Q: The target is a bacterial WYL domain-containing protein: MQRQALPPDFEETRDTTAQDLESVPDINLDAVHMLERCMAEYHIAEVDYAEPDDRPATIRIRPAFIRTSKARNLVAWGFPVGADHWIDLRLDRIRDVRDTGEVFQPRW

The starting nanobody, numbered sequentially along its chain: DVQLVESGGGLVQPGGSLRLSCAASESIESILYMAWYRQGPGEQRELVAVISLIGSRYYADSVKGRFTISRDNAKNMVYLLMSNLRPEDTAVYYCNRFRRGPWGQGTQVTVSS

Computed backbone of the complex, before any changes:
Amino acid sequence: MQRQALPPDFEETRDTTAQDLESVPDINLDAVHMLERCMAEYHIAEVDYAEPDDRPATIRIRPAFIRTSKARNLVAWGFPVGADHWIDLRLDRIRDVRDTGEVFQPRW
Amino acid sequence: DVQLVESGGGLVQPGGSLRLSCAASESIESILYMAWYRQGPGEQRELVAVISLIGSRYYADSVKGRFTISRDNAKNMVYLLMSNLRPEDTAVYYCNRFRRGPWGQGTQVTVSS
């Protein structure tokens, strides 16, 4: 199994602090908790996400970790199912998360 | 509705350690995020640490590397292990659900030589 490189802008991110979490009151904490569970269990997550124009999308993703971006957004990084590149999802745009129960092998 | 009672505070010298306890009156097994806050003299209450149900932990920069939050869901307990204490850690410490009130009496931690 080949280890995947970190996201291109990973070094511009930082560990999320308690204050970062507190500063975004409209985050759906139930969804975030489910996403963190998927990260810990190595389960594919199904994420209902609001695109920048509020268009709804459902994304199946292999979630890896949560970081705080340079712009101070909380973002979840992962690989969409069928993709070999990183994406980031803003936590404040996540509407719901479901655990699919489908196991993946992390490449990071 | 959940009653939370903090204990374990006291007077300690700089560099010392304390373990704070938080006893819940009801099960915390369904509470997704538990937190410790503190309020120093003349200051506003500030968030110190957060722990999720599965054990994800978030800390204020001022305590990262020195404090450890933990939870024992079976015993309805939340803990804050404080190490390498400094005078600026002097505060009343409060346990609660993340982003929830009302507040209990808290437990006083005083770091002084």

A: Nothing here is measured; every structure and effect on binding is a prediction.

Q: The binder's L32, in CDR1, contacts target D30 and H33, while F98, in CDR3, meets target L21, E22 and L29. By your best estimate, does L32Y with F98I strengthen, weaken or preserve binding?

A: It weakens it greatly, by this estimate, so the starting design remains the template. No reliable binding position emerges. Losing the ring against the target's leucines may matter, but the edits cannot be separated.

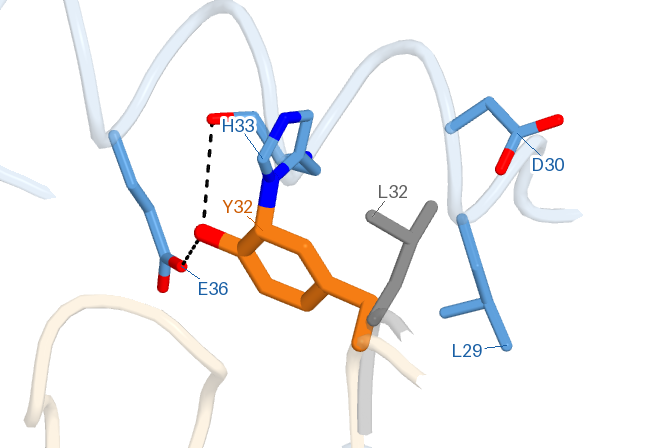
L32Y near target D30 and H33, with the old side chain gray, the new one orange and target residues blue. Dashes in these pictures mark polar contacts in a single prediction; a bond that most other predictions lack is treated as absent in the text.

Q: In CDR2, V50 grazes target A18 and L21, and I54 lies against target H33, E36 and R37. Should a variant with L32N, V50Y and I54Y bind worse than the template?

A: Yes, it is predicted to bind far worse. Its placement is uncertain, so contacts cannot explain the loss.

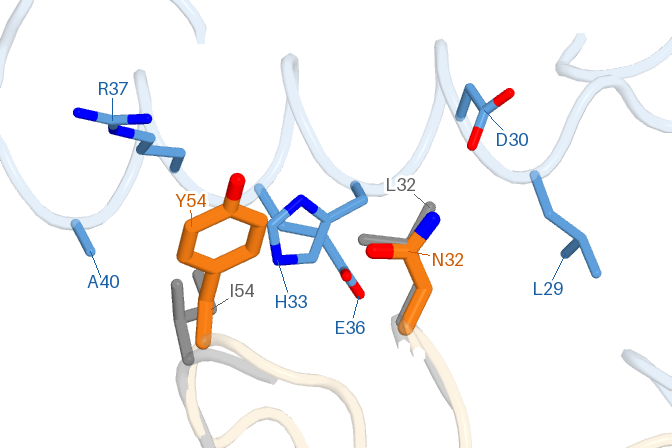
I54Y and L32N, overlaid on the template's pose, near target D30, H33, E36 and R37.

Q: Also in CDR2, S52 brushes target H33 and E36, and S56 brushes E36. Y58 touches target T16, A18 and L21 and hydrogen-bonds to E36. Give me a call on S52Y, S56T and Y58T: keep, cut or indifferent?

A: Cut; predicted binding worsens sharply, with no dependable pose. A rigid ring at 52 may crowd the target helix, though that is conjecture.

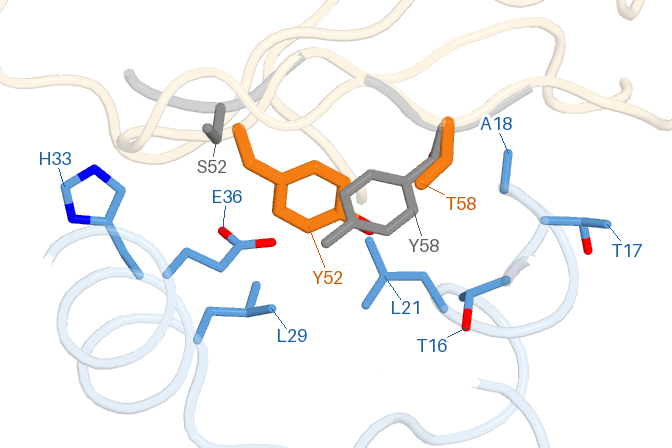
Y58T and S52Y, overlaid on the template's pose, near target T16, A18, H33 and E36.

Q: The backbone of Y59, in CDR2, hydrogen-bonds to that of target A18. Does Y59L, together with S56Y beside target E36, weaken or strengthen the association?

A: It weakens the predicted association considerably, leaving the pose unresolved. Leucine can make the same backbone bond, so that contact alone does not explain it.

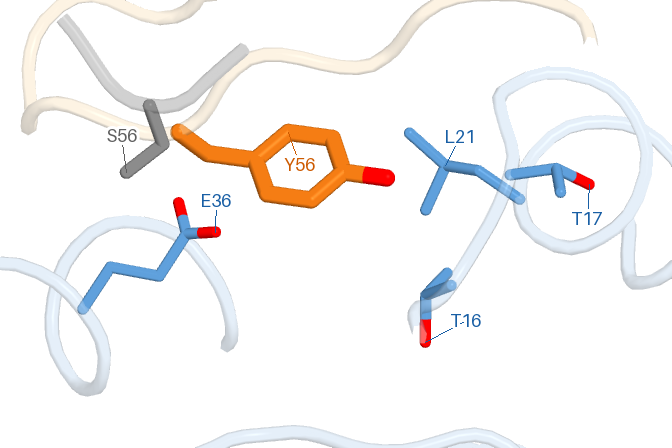
S56Y, overlaid on the template's pose, near target T16, T17, L21 and E36.

Q: Y33, in CDR1, rests against target L29 and H33 and hydrogen-bonds to E36. R99, in CDR3, hydrogen-bonds to the target backbone at L21, V24 and P25. What is your estimate for Y33F, Y58I and R99G together?

A: Much weaker binding, by this estimate, and no trustworthy pose. The edits remove both tyrosine hydroxyls and the arginine side chain, so lost hydrogen bonds are a plausible cause.

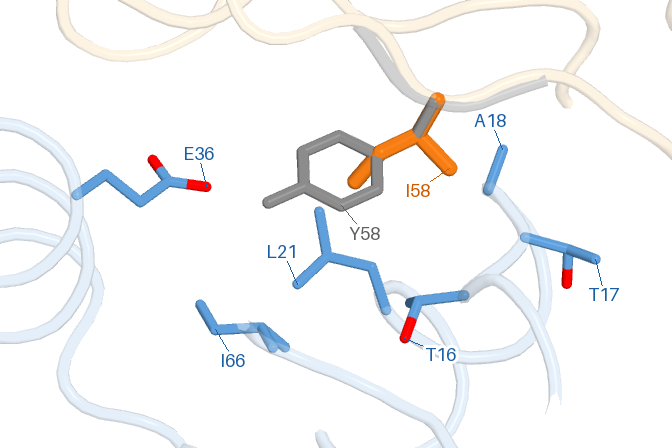
Y58I, overlaid on the template's pose, near target T16, A18, L21 and E36.

Q: L32D and Y33M change the CDR1 pair facing target L29, D30, H33 and E36. Should this variant bind worse than the template?

A: Yes, far worse in the prediction, which cannot place it reliably. Aspartate may repel target D30, and methionine lacks tyrosine's ring and hydroxyl.

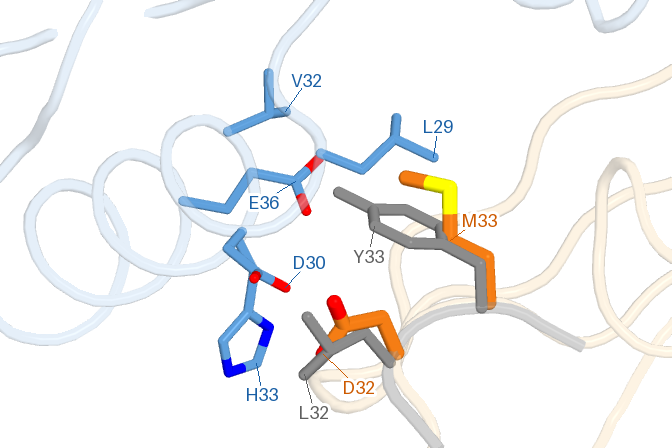
L32D and Y33M near target L29, D30, H33 and E36.

Q: S52M and S56T replace the serines that only skim target E36 and, for S52, H33. Keep, cut or indifferent?

A: Keep; predicted binding improves, and this becomes the template. M52 now lies against target H33 and E36, and T56 against E36. The binder's Y33 trades its hydrogen bond with E36 for bonds to the target backbone at L29 and H33. The larger side chains probably fill spare room along the helix.

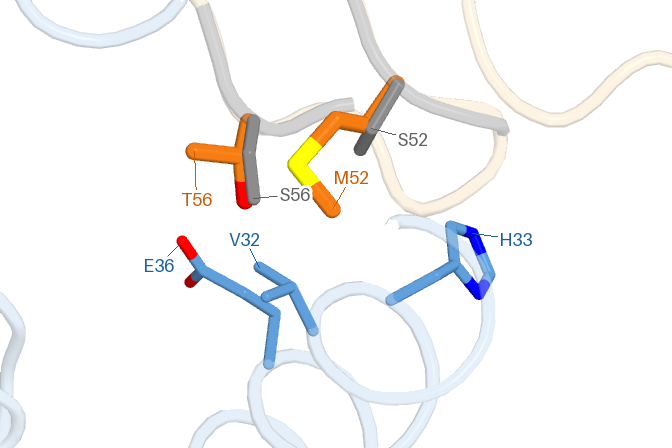
S52M and S56T beside target V32, H33 and E36.

Q: L32 still faces target D30 and H33, and I54 faces H33, E36 and R37. Y58 covers target T16, T17, A18 and L21 and bonds to E36. Do L32R, I54Y and Y58I weaken or strengthen the association?

A: They strengthen it in the prediction, and all three join the template. R32 forms a salt bridge with target D30. Y54 extends to target A40, and the binder's backbone at 54, 55 and 56 hydrogen-bonds to E36. I58 retains only T16 and T17, while M52 exchanges target H33 for V32.

Charge pairing and a closer grip on E36 plausibly outweigh the lost contacts. I54Y and Y58I each appeared in a losing variant, so the accompanying changes matter.

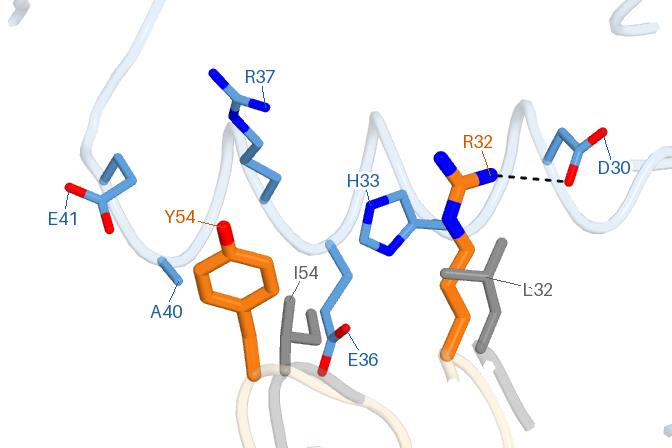
I54Y and L32R beside target D30, H33, E36, R37 and A40.

Q: Y33 now bonds to the target backbone at L29 and H33, and Y54 spans target H33, E36, R37 and A40. Would you estimate that Y33M with Y54K strengthens, weakens or preserves binding?

A: It weakens it markedly, by this estimate, with no settled pose. Two rings disappear from the helix surface, and lysine may be unwelcome near target R37.

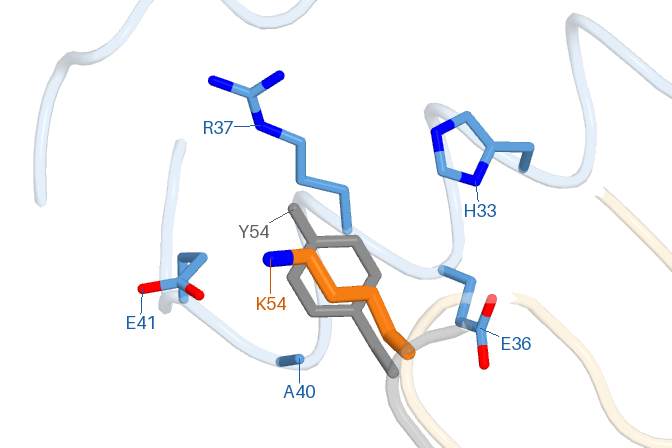
Y54K near target H33, E36, R37, A40 and E41.

Q: V50 just reaches target L21, and the backbone of G55, in CDR2, bonds to target E36. Should V50T with G55L bind worse than the template?

A: Yes, it is expected to bind far worse, and its position is unclear. Glycine may permit a turn that leucine strains, though V50T could also contribute.

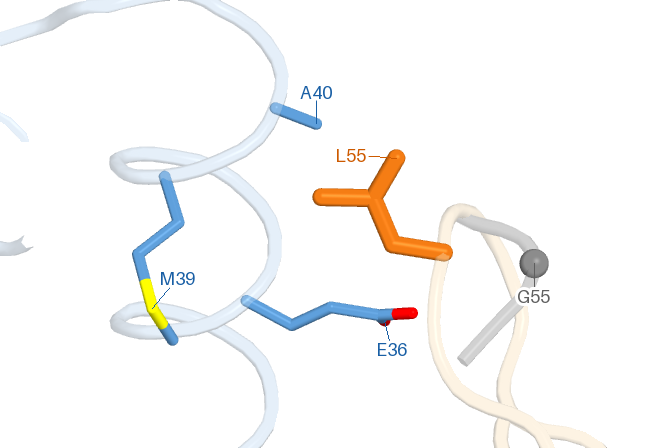
G55L, overlaid on the template's pose, near target E36, M39 and A40.

Q: R32 pairs with target D30 and touches H33, while F98 contacts target L21 and L29. What is your call on R32K with F98A?

A: Cut; computed binding drops steeply. K32 preserves the salt bridge, but A98 makes no lasting contact. The binder shifts, losing Y33's bonds to the target backbone and framework L47's contact with target A18. The missing ring at 98 is the likelier cause, although neither edit is tested alone.

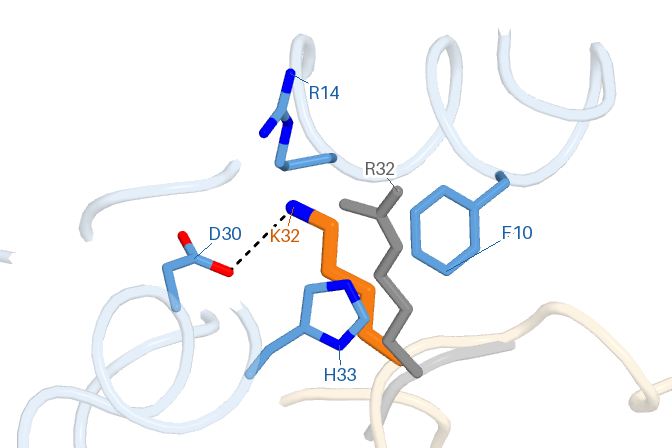
R32K near target D30 and H33, with the old binder overlaid on the new pose.

Q: M52 sits against target V32 and E36, and Y59 has its backbone bond to target A18. Does M52L with Y59L weaken or strengthen the association?

A: It weakens it substantially in the prediction, leaving no credible pose. Branched leucine may fit less well than flexible methionine, but Y59L is shared with another losing variant and could be responsible.

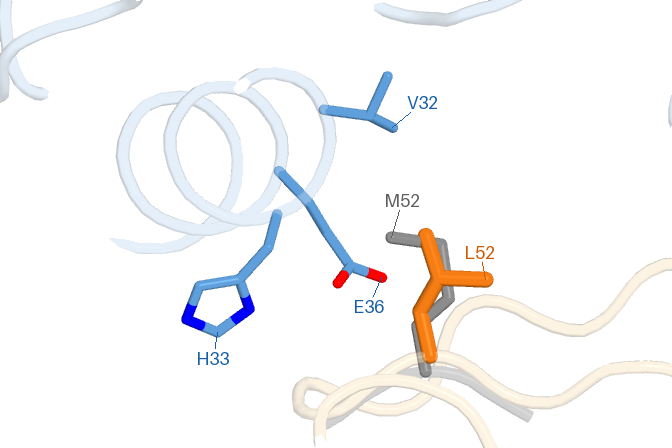
M52L beside target V32, H33 and E36.

Q: Y33 touches target L29 and bonds to the helix backbone, while T56 holds target E36 through both backbone and side chain. What do you estimate for Y33D with T56N?

A: Binding weakens greatly, by this estimate. D33 hydrogen-bonds to target H33 but gives up L29 and the backbone bonds. N56 keeps only a side-chain bond to E36, and Y54 loses its backbone bond there and its contact with target A40. These polar replacements seem to loosen the fit despite still making hydrogen bonds.

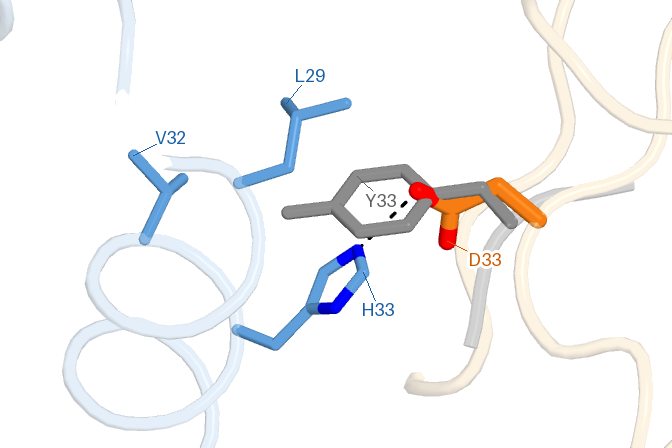
Y33D beside target L29, V32 and H33.

Q: L53, in CDR2, leans on target H33, and I58 on target T16 and T17. Should L53Y with I58N bind worse than the template?

A: Yes, predicted binding is far worse. Without a reliable pose, crowding at 53 and lost nonpolar contact at 58 are only possibilities.

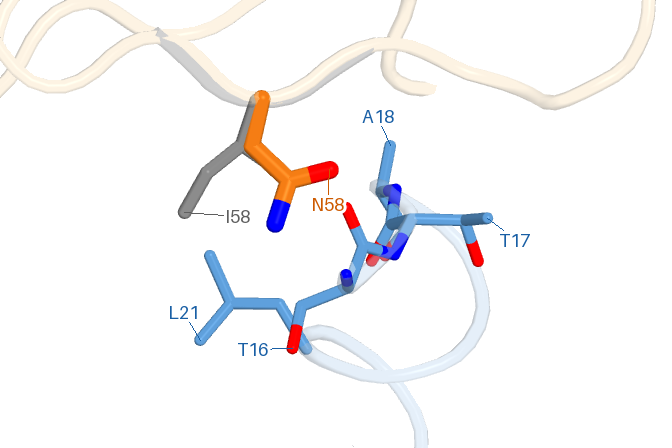
I58N, overlaid on the template's pose, near target T16, T17, A18 and L21.

Q: T56H changes a residue holding target E36, and F98Q replaces the ring against target L21 and L29. Keep, cut or indifferent?

A: Cut; expected binding falls a long way, and the pose is uncertain. Glutamine probably suits the leucines poorly, and histidine may be too bulky beside E36.

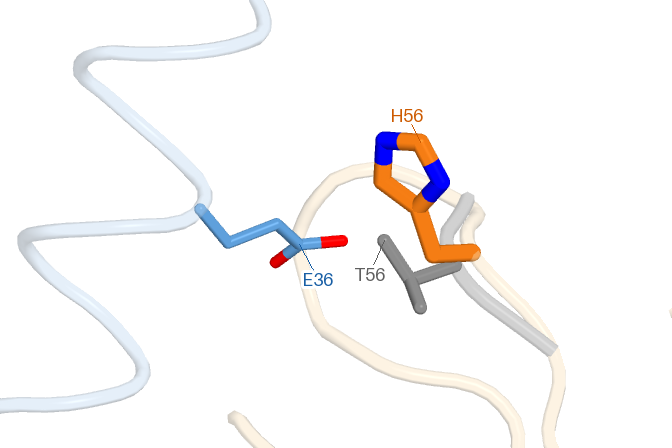
T56H, overlaid on the template's pose, near target E36.

Q: The binder's E29, in CDR1, has no lasting target contact, and F98 rests on target L21 and L29. Does E29S with F98Y weaken or strengthen the association?

A: It strengthens the predicted association, and both edits enter the template. Y98 keeps the leucine contacts and also touches and hydrogen-bonds to target E22, which gains a salt bridge with the binder's R99. Y54 reaches target E41. The added hydroxyl is the likely benefit, though S29, still without steady contact, may help by removing negative charge near an acidic target.

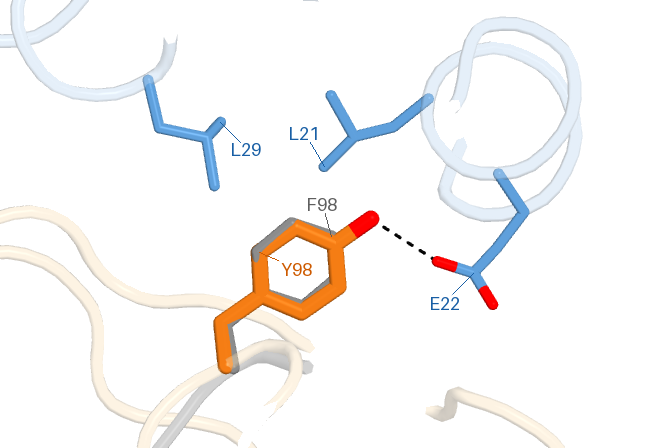
F98Y beside target L21, E22 and L29.

Q: Which design is best overall?

A: That last variant, carrying E29S, L32R, S52M, I54Y, S56T, Y58I and F98Y. It is predicted to bind far better than the start, with a confidently modelled interface: DVQLVESGGGLVQPGGSLRLSCAASESISSIRYMAWYRQGPGEQRELVAVIMLYGTRIYADSVKGRFTISRDNAKNMVYLLMSNLRPEDTAVYYCNRYRRGPWGQGTQVTVSS

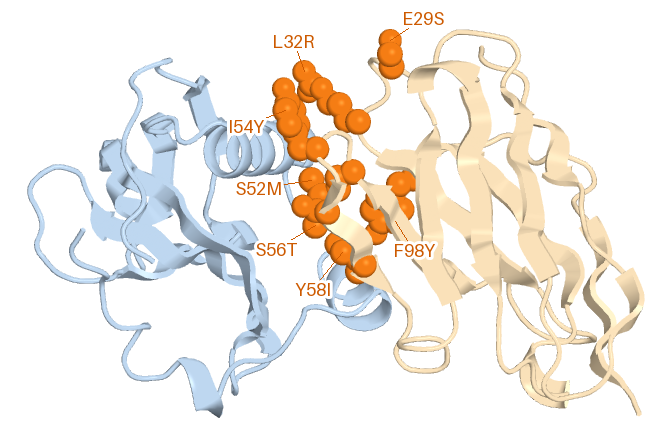
The final complex, with the target pale blue, the binder pale orange and side chains that differ from the start as orange spheres.

Q: What does this target want from a binder?

A: The predictions favor close cover of the target helix from L29 to E41, with partners for its acidic residues. On the binder, that means a positive side chain at 32 for target D30, tyrosines at 33 and 54, and flexible, nonpolar methionine at 52. G55 and compact T56 complete a turn that hydrogen-bonds to target E36.

Around target L21 and E22, they favor an aromatic ring at binder position 98, preferably tyrosine, and arginine at 99. The binder's L47, I58, Y59, D61 and K64 support the target stretch from D15 to E22, with K64 pairing with D15.

They disfavor losing the rings at 33 or 98, placing an acid at 32, or adding bulky side chains at 55 and 56. Every variant combines edits, so these preferences are inferences rather than isolated effects.